# Designing a minibinder against UreE

The target was the urease accessory protein UreE from Cyanophyceae, possibly a single domain of it.

Target sequence: MVVLTRRLAPDSQAAVIGILPLTADERTRSRYRHDLPDGSVVFLQLPRGTVLQDGDLLQADDGQQLRVSAKPEPVLTVTAATPLALMLATYHLGNRHVPLEVTDHYLRLAPDSVLQAMLVEQLQVQVKEEMAPFCPQAGAYQHHAHTHDDHRHDHHHHH

Starting binder sequence: GVELTEEGKAALKAFAELSPESKAEVLEDLAESMANFQEDAKEGKITEAEAVEWGMLMFMYLVRRAARREAQ

All structures and binding effects described here were predicted by computation, and none was measured.

## The binder's loop and helices opposite target Arg33, Phe43 and Gln45

The first trial, Lys45Phe, was disfavored by the calculation relative to the reference, meaning the best design so far, here the starting binder. Lys45, in a binder loop, had only grazed target Arg33. With phenylalanine, the binder could not be placed reliably, a result that so marginal a contact does not explain.

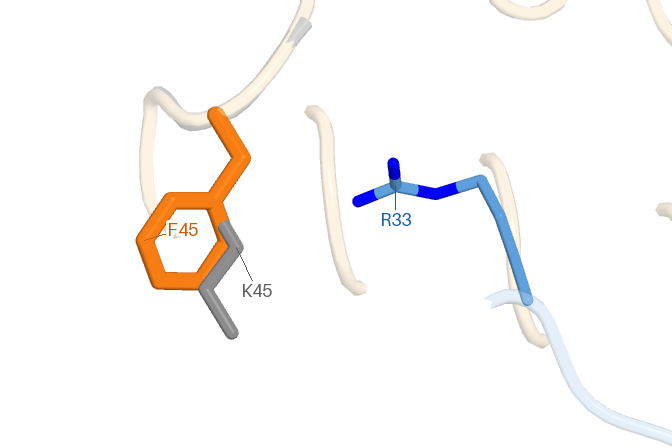
Lys45Phe near target Arg33, overlaid on the reference pose, with the old side chain gray, the new one orange and target residues blue. These views use one predicted model apiece and draw its polar contacts as dashes; the discussion ignores those that don't recur across predictions.

Met58Val, in the binder's third helix, weakened the modelled interaction. Methionine had rested against target Met1, Phe43 and Gln45, whereas the variant had no dependable binding arrangement. A short, β-branched valine probably could not reach across the same surface, and it is also less suited to a helix.

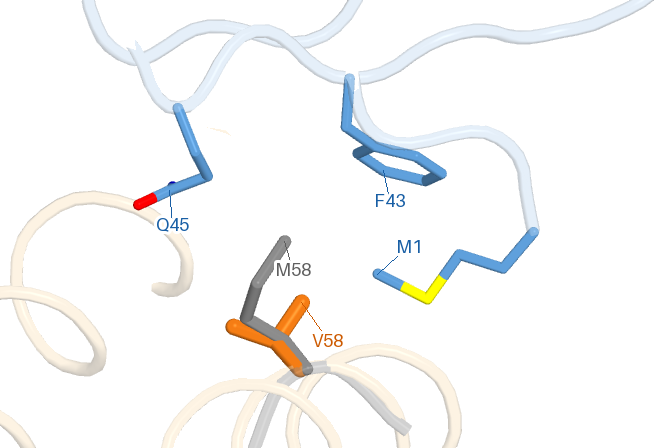
Met58Val, overlaid on the reference pose, with target Met1, Phe43 and Gln45.

With Met58Asn, predicted affinity decreased, and the binder's position was again uncertain. Asparagine is shorter than methionine and ends in a polar amide, which would plausibly be costly to bury against nonpolar target Met1 and Phe43.

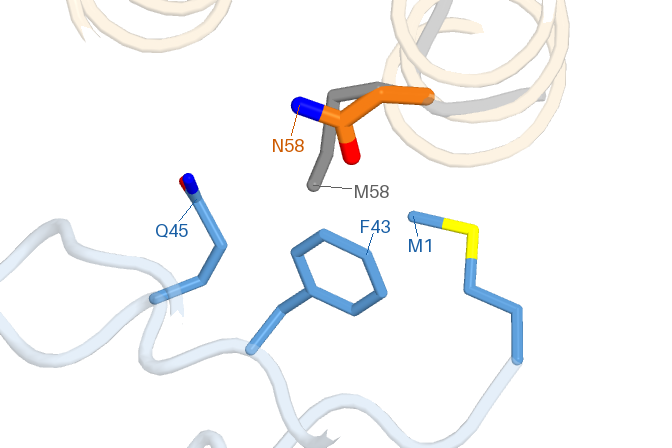
Met58Asn, overlaid on the reference pose, with target Met1, Phe43 and Gln45.

Asp40Ser/Leu62Tyr was predicted to be damaging. Binder Asp40, in the second helix, had formed a salt bridge with target Arg33, while Leu62, in the third, had brushed target Gln45. The new contacts could not be established. Losing the negative charge was a plausible cause, but neither substitution was tested alone.

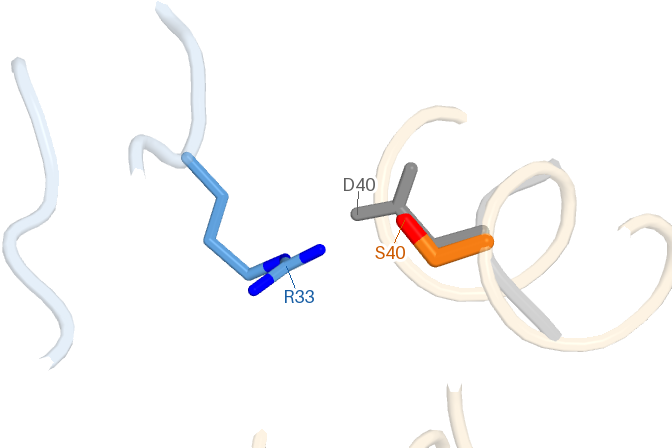
Asp40Ser, overlaid on the reference pose, beside target Arg33.

Met58Phe made the design less likely to bind, by the model, and left its placement in doubt. Phenylalanine preserved the nonpolar character, so hydrophobicity alone appeared insufficient. Together with valine and asparagine, it suggested that this site suited methionine's long, flexible, unbranched shape.

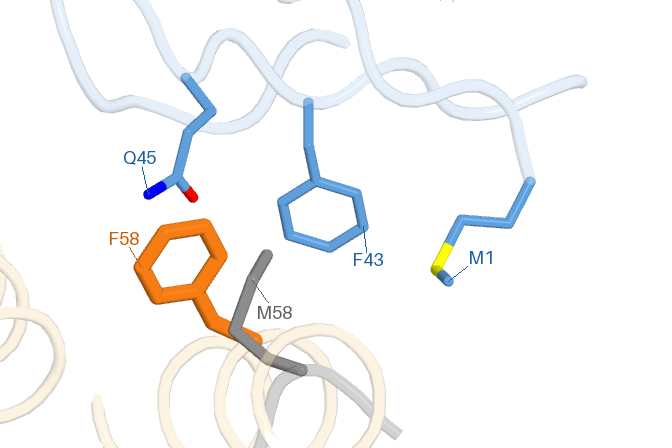
Met58Phe with target Met1, Phe43 and Gln45.

## Acidic side chains on the binder's helices

Asp29Tyr/Glu32Phe lowered predicted affinity. In the binder's second helix, Asp29 had made salt bridges with target Arg31 and Arg48, while Glu32 had lain against Arg31 and paired with Arg48. No reliable complex emerged for the variant. Aromatic rings can stack with arginine, but here they apparently could not jointly replace the attraction of opposite charges.

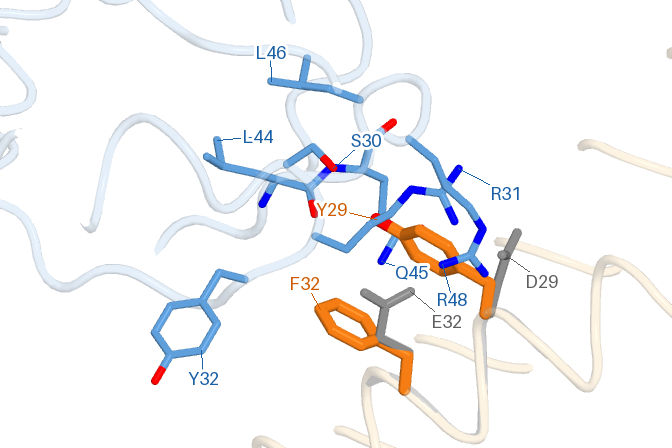
Asp29Tyr/Glu32Phe, overlaid on the reference pose, with target residues including Arg31, Tyr32, Gln45 and Arg48.

Glu48Gln was predicted to be tolerated, with essentially no change. Neither side chain at this position in the binder's third helix made a lasting contact with the target, which probably explains why the charge mattered little. The starting design remained the reference.

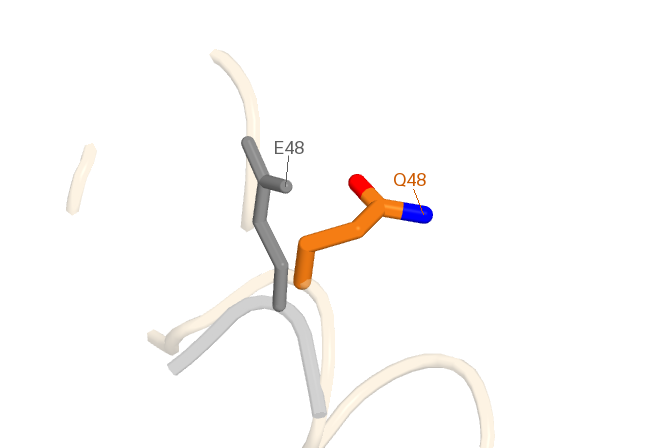
Glu48Gln, with no target residue near enough to be drawn.

## The target's strands and nearby Asp61

Trp54Tyr was favored by the calculation and was carried forward in a new reference. In the binder's third helix, tryptophan had contacted target Arg33, Val41 and Phe43, all on strands. Tyrosine kept Arg33 and Phe43 but gave up Val41. The smaller ring may have fitted more comfortably, although the contacts alone do not explain the gain.

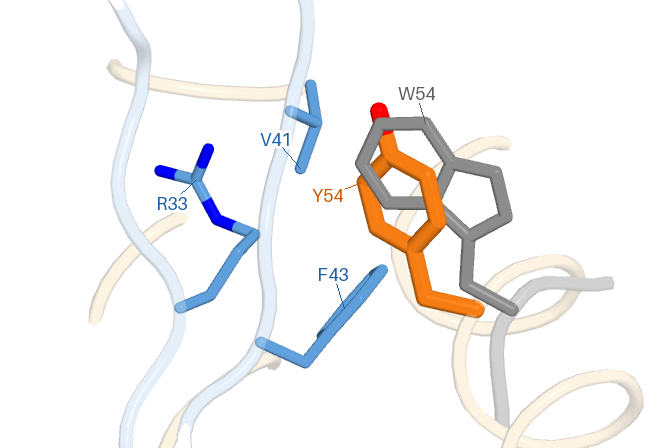
Trp54Tyr with target Arg33, Val41 and Phe43.

The modelled interaction got weaker with Lys45Trp/Arg68Asn. Tryptophan in the binder's loop only skimmed target Arg33, as lysine had. In the third helix, Asn68 lost arginine's salt bridge to target Asp61 and found no steady replacement. Meanwhile, target Tyr32 exchanged a hydrogen bond with binder Asp40 for one with binder Asn36. The missing salt bridge was a likely cost, though the loop substitution may also have contributed.

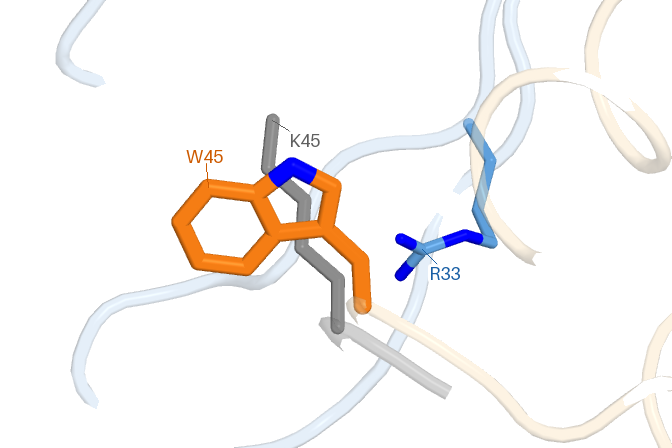
Lys45Trp beside target Arg33.

Tyr61Phe increased predicted affinity and joined Trp54Tyr in the reference. The tyrosine, in the binder's third helix, had leaned on target Val3 and Asp61 and formed a hydrogen bond with the latter. Phenylalanine, lacking the hydroxyl, lay against target Val3 and Thr5 instead. The hydrogen bond between binder Asp40 and target Tyr32 also disappeared. A better nonpolar fit against the strand may have outweighed these losses, since exposed hydrogen bonds compete with water and often add little.

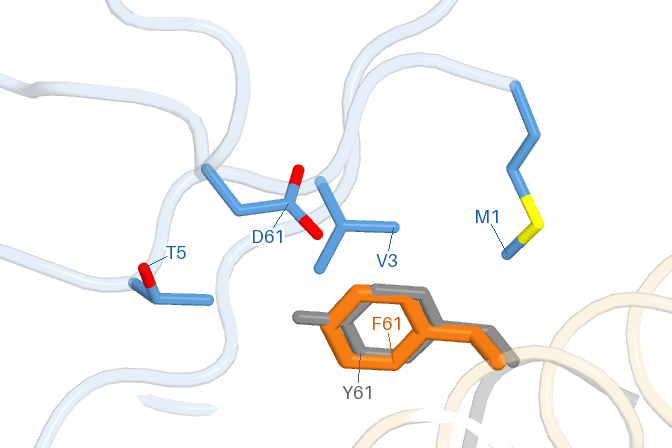
Tyr61Phe with target Met1, Val3, Thr5 and Asp61.

Phe37Lys was predicted to be severely damaging. The ring, in the binder's second helix, had nestled against target Arg33 and Phe43, and the lysine variant could not be positioned with confidence. The substitution removed a broad nonpolar surface and presumably brought a positive charge close to that arginine.

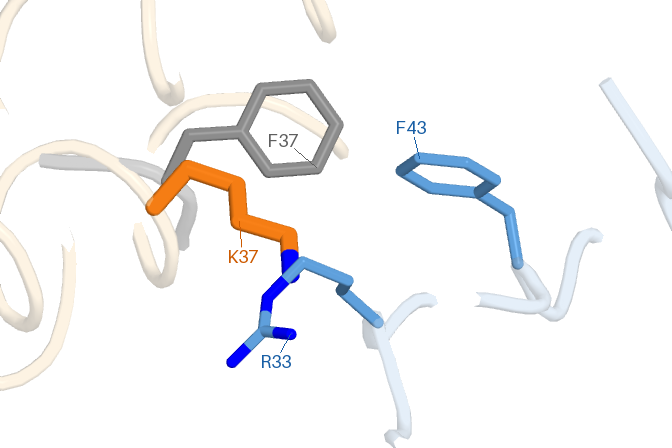
Phe37Lys, overlaid on the reference pose, with target Arg33 and Phe43.

Asp40Glu/Leu62Phe made the modelled interaction much stronger, and both substitutions entered the reference. Binder Glu40 kept the salt bridge to target Arg33 with a longer side chain, while Phe62 settled against target Gln45, which leucine had scarcely reached. Elsewhere, binder Glu28 lost its salt bridge to target Arg48, binder Glu32 its packing against target Arg31, and binder Ser33 its hydrogen bond to target Gln45. Better reach and fuller packing may have more than compensated, but this trial could not divide the credit.

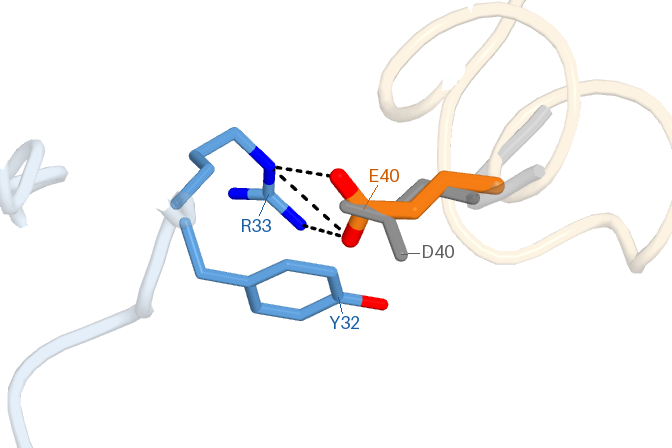
Asp40Glu with target Tyr32 and Arg33.

## Charge pairs and aromatic contacts across the binder's second and third helices

Predicted affinity decreased sharply with Glu32Ile/Phe61Leu. In the reference, binder Glu32 formed salt bridges with target Arg31 and Arg48, and binder Phe61 covered target Val3, Thr5 and Gln45. The variant gave no trustworthy arrangement. The lost charge, the lost ring or both could have been responsible.

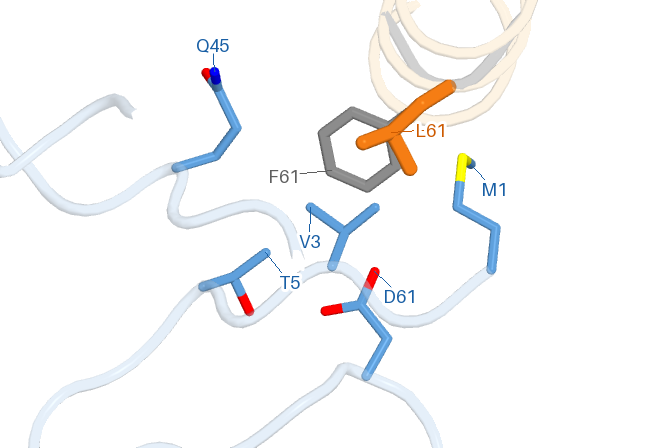
Phe61Leu, overlaid on the reference pose, with target residues including Val3, Thr5 and Gln45.

Asp29Phe/Tyr54Asn left the design far less likely to bind, by the model. It removed both the carboxylate that had paired with target Arg31 and Arg48 and the ring that had lain against target Arg33 and Phe43. The binder's placement became uncertain, and the effects of the two substitutions could not be separated.

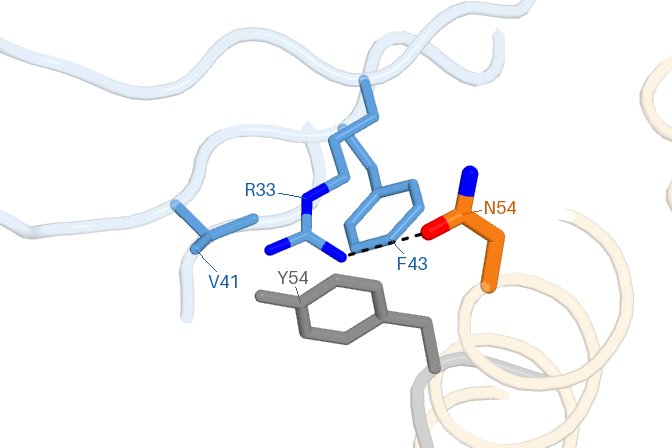
Tyr54Asn with target Arg33, Val41 and Phe43.

The calculation strongly disfavored Phe37Gln. Where phenylalanine had engaged target Arg33 and Phe43, glutamine made only glancing contact with Phe43. A new contact between binder Met58 and target Val3 did not compensate. Because glutamine is neutral, the earlier result with lysine probably reflected loss of the ring and not charge repulsion alone.

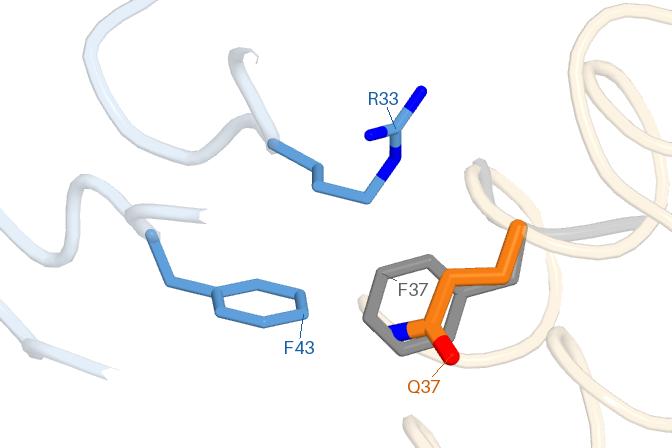
Phe37Gln with target Arg33 and Phe43.

Glu40Asp, which restored the binder's starting residue while keeping Phe62, weakened the modelled interaction. Both acids formed a salt bridge with target Arg33, so glutamate's extra methylene group may have allowed a less strained geometry. This trial isolated a contribution from Glu40 to the earlier double substitution, without excluding one from Phe62.

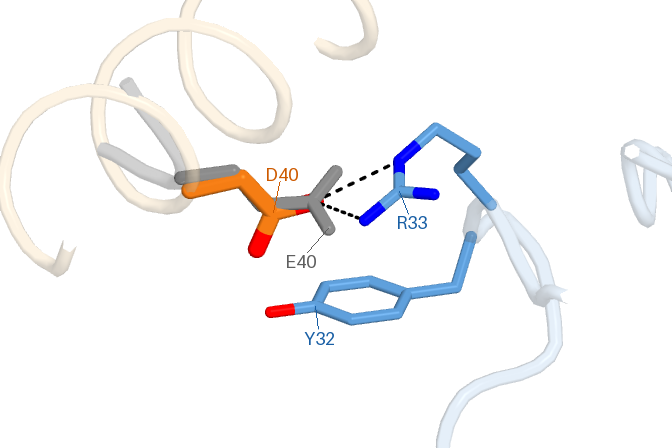
Glu40Asp with target Tyr32 and Arg33.

Phe37Leu was predicted to be damaging, though less so than lysine or glutamine at that position. Leucine hardly reached target Arg33 and Phe43, against which the ring had rested, and binder Glu40 gained a contact with target Tyr32. The series suggested that nonpolar character helped, but that a large, flat ring filled the site better.

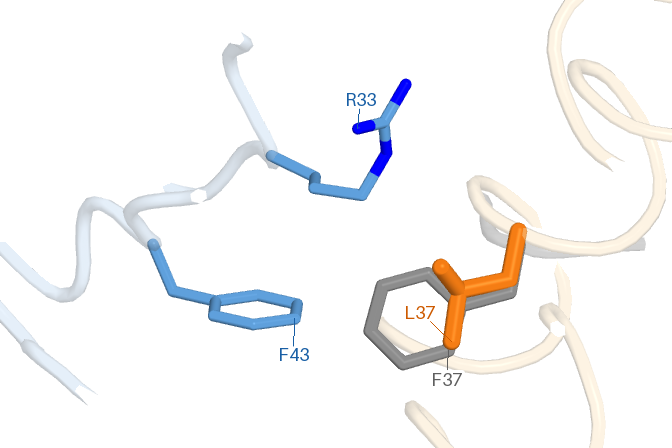
Phe37Leu with target Arg33 and Phe43.

Glu32Gln caused a large decrease in predicted affinity. The binder's salt bridges to target Arg31 and Arg48 gave way to a faint contact with Arg48. Glutamine has nearly the same size and shape as glutamate, so the result pointed to the charge. The same exchange had been tolerated at binder position 48, which had no steady partner on the target.

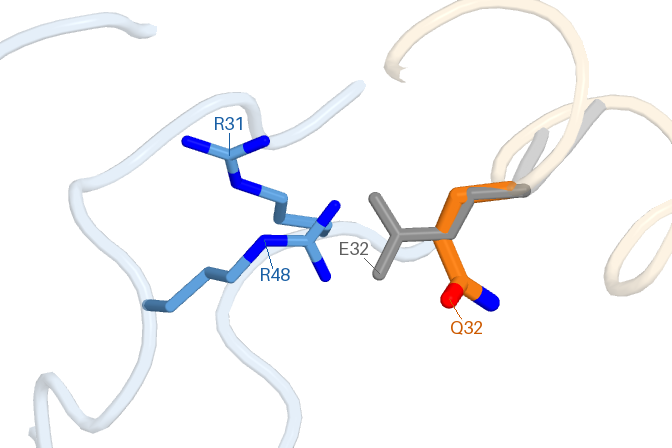
Glu32Gln with target Arg31 and Arg48.

With Phe61Val, the modelled interaction became much weaker. Valine retained the contact with target Val3 but lost Thr5 and Gln45. Binder Glu32 lost its salt bridge to target Arg31, and binder Asn36 lost both its hydrogen bond to that arginine's backbone and its contact with target Tyr32. Binder Tyr54 and Leu57 now met target Met1 and Phe43, respectively, while binder Arg65 came close to the like-charged target Arg31. Such widespread changes suggested that the ring had helped set the orientation of the whole binder.

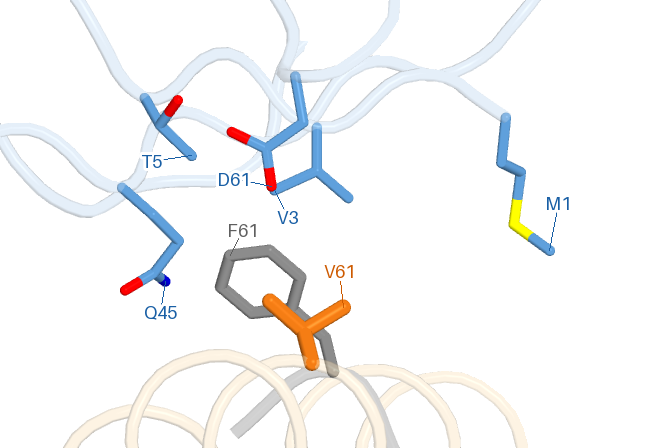
Phe61Val with target residues including Val3, Thr5 and Gln45.

## The interface as a whole

The best design carried Asp40Glu/Trp54Tyr/Tyr61Phe/Leu62Phe. It was strongly favored by the calculation over the starting binder, and its interface was predicted with confidence.

Final binder sequence: GVELTEEGKAALKAFAELSPESKAEVLEDLAESMANFQEEAKEGKITEAEAVEYGMLMFMFFVRRAARREAQ

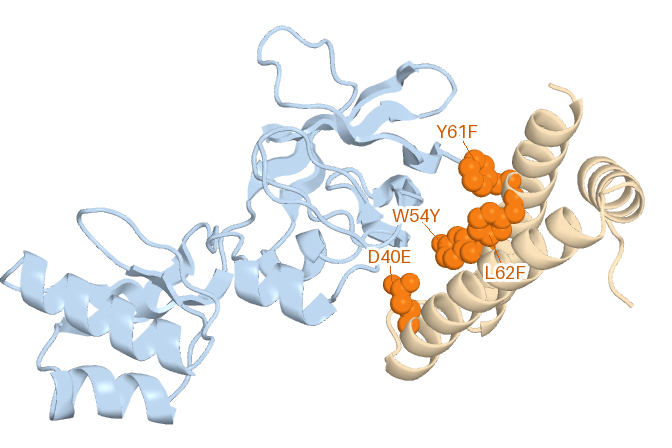
The final complex, with the target pale blue, the binder pale orange and the side chains that differ from the start shown as orange spheres.

On the binder's second helix, the predictions favored acidic side chains facing the target's arginines. Asp29 and Glu32 paired with target Arg31 and Arg48, and glutamate was preferred to aspartate at position 40, opposite target Arg33. The evidence for charge was clearest at position 32, since Asp29 was never changed alone. On the same helix, Phe37 against target Arg33 and Phe43 was preferred to every replacement tried.

On the binder's third helix, the predictions favored largely nonpolar side chains of particular shapes. These were tyrosine over tryptophan at 54, against target Arg33 and Phe43; flexible methionine at 58, against target Phe43 and Gln45; and phenylalanine at 61, across target Val3, Thr5 and Gln45. Binder Phe62 against target Gln45 and binder Arg68 paired with target Asp61 were supported only by double substitutions. Binder Asn36, at target Arg31 and Tyr32, and binder Leu57, at target Met1, completed the interface but were never varied.

By these predictions, a binder should avoid neutralizing the acids that face the target's arginines, putting small or polar side chains at 37, 58 or 61, or adding a rigid ring at 58 or in the loop at 45. The favored pattern was closely fitted aromatic rings and a methionine on the target's strands, accompanied by complementary charges.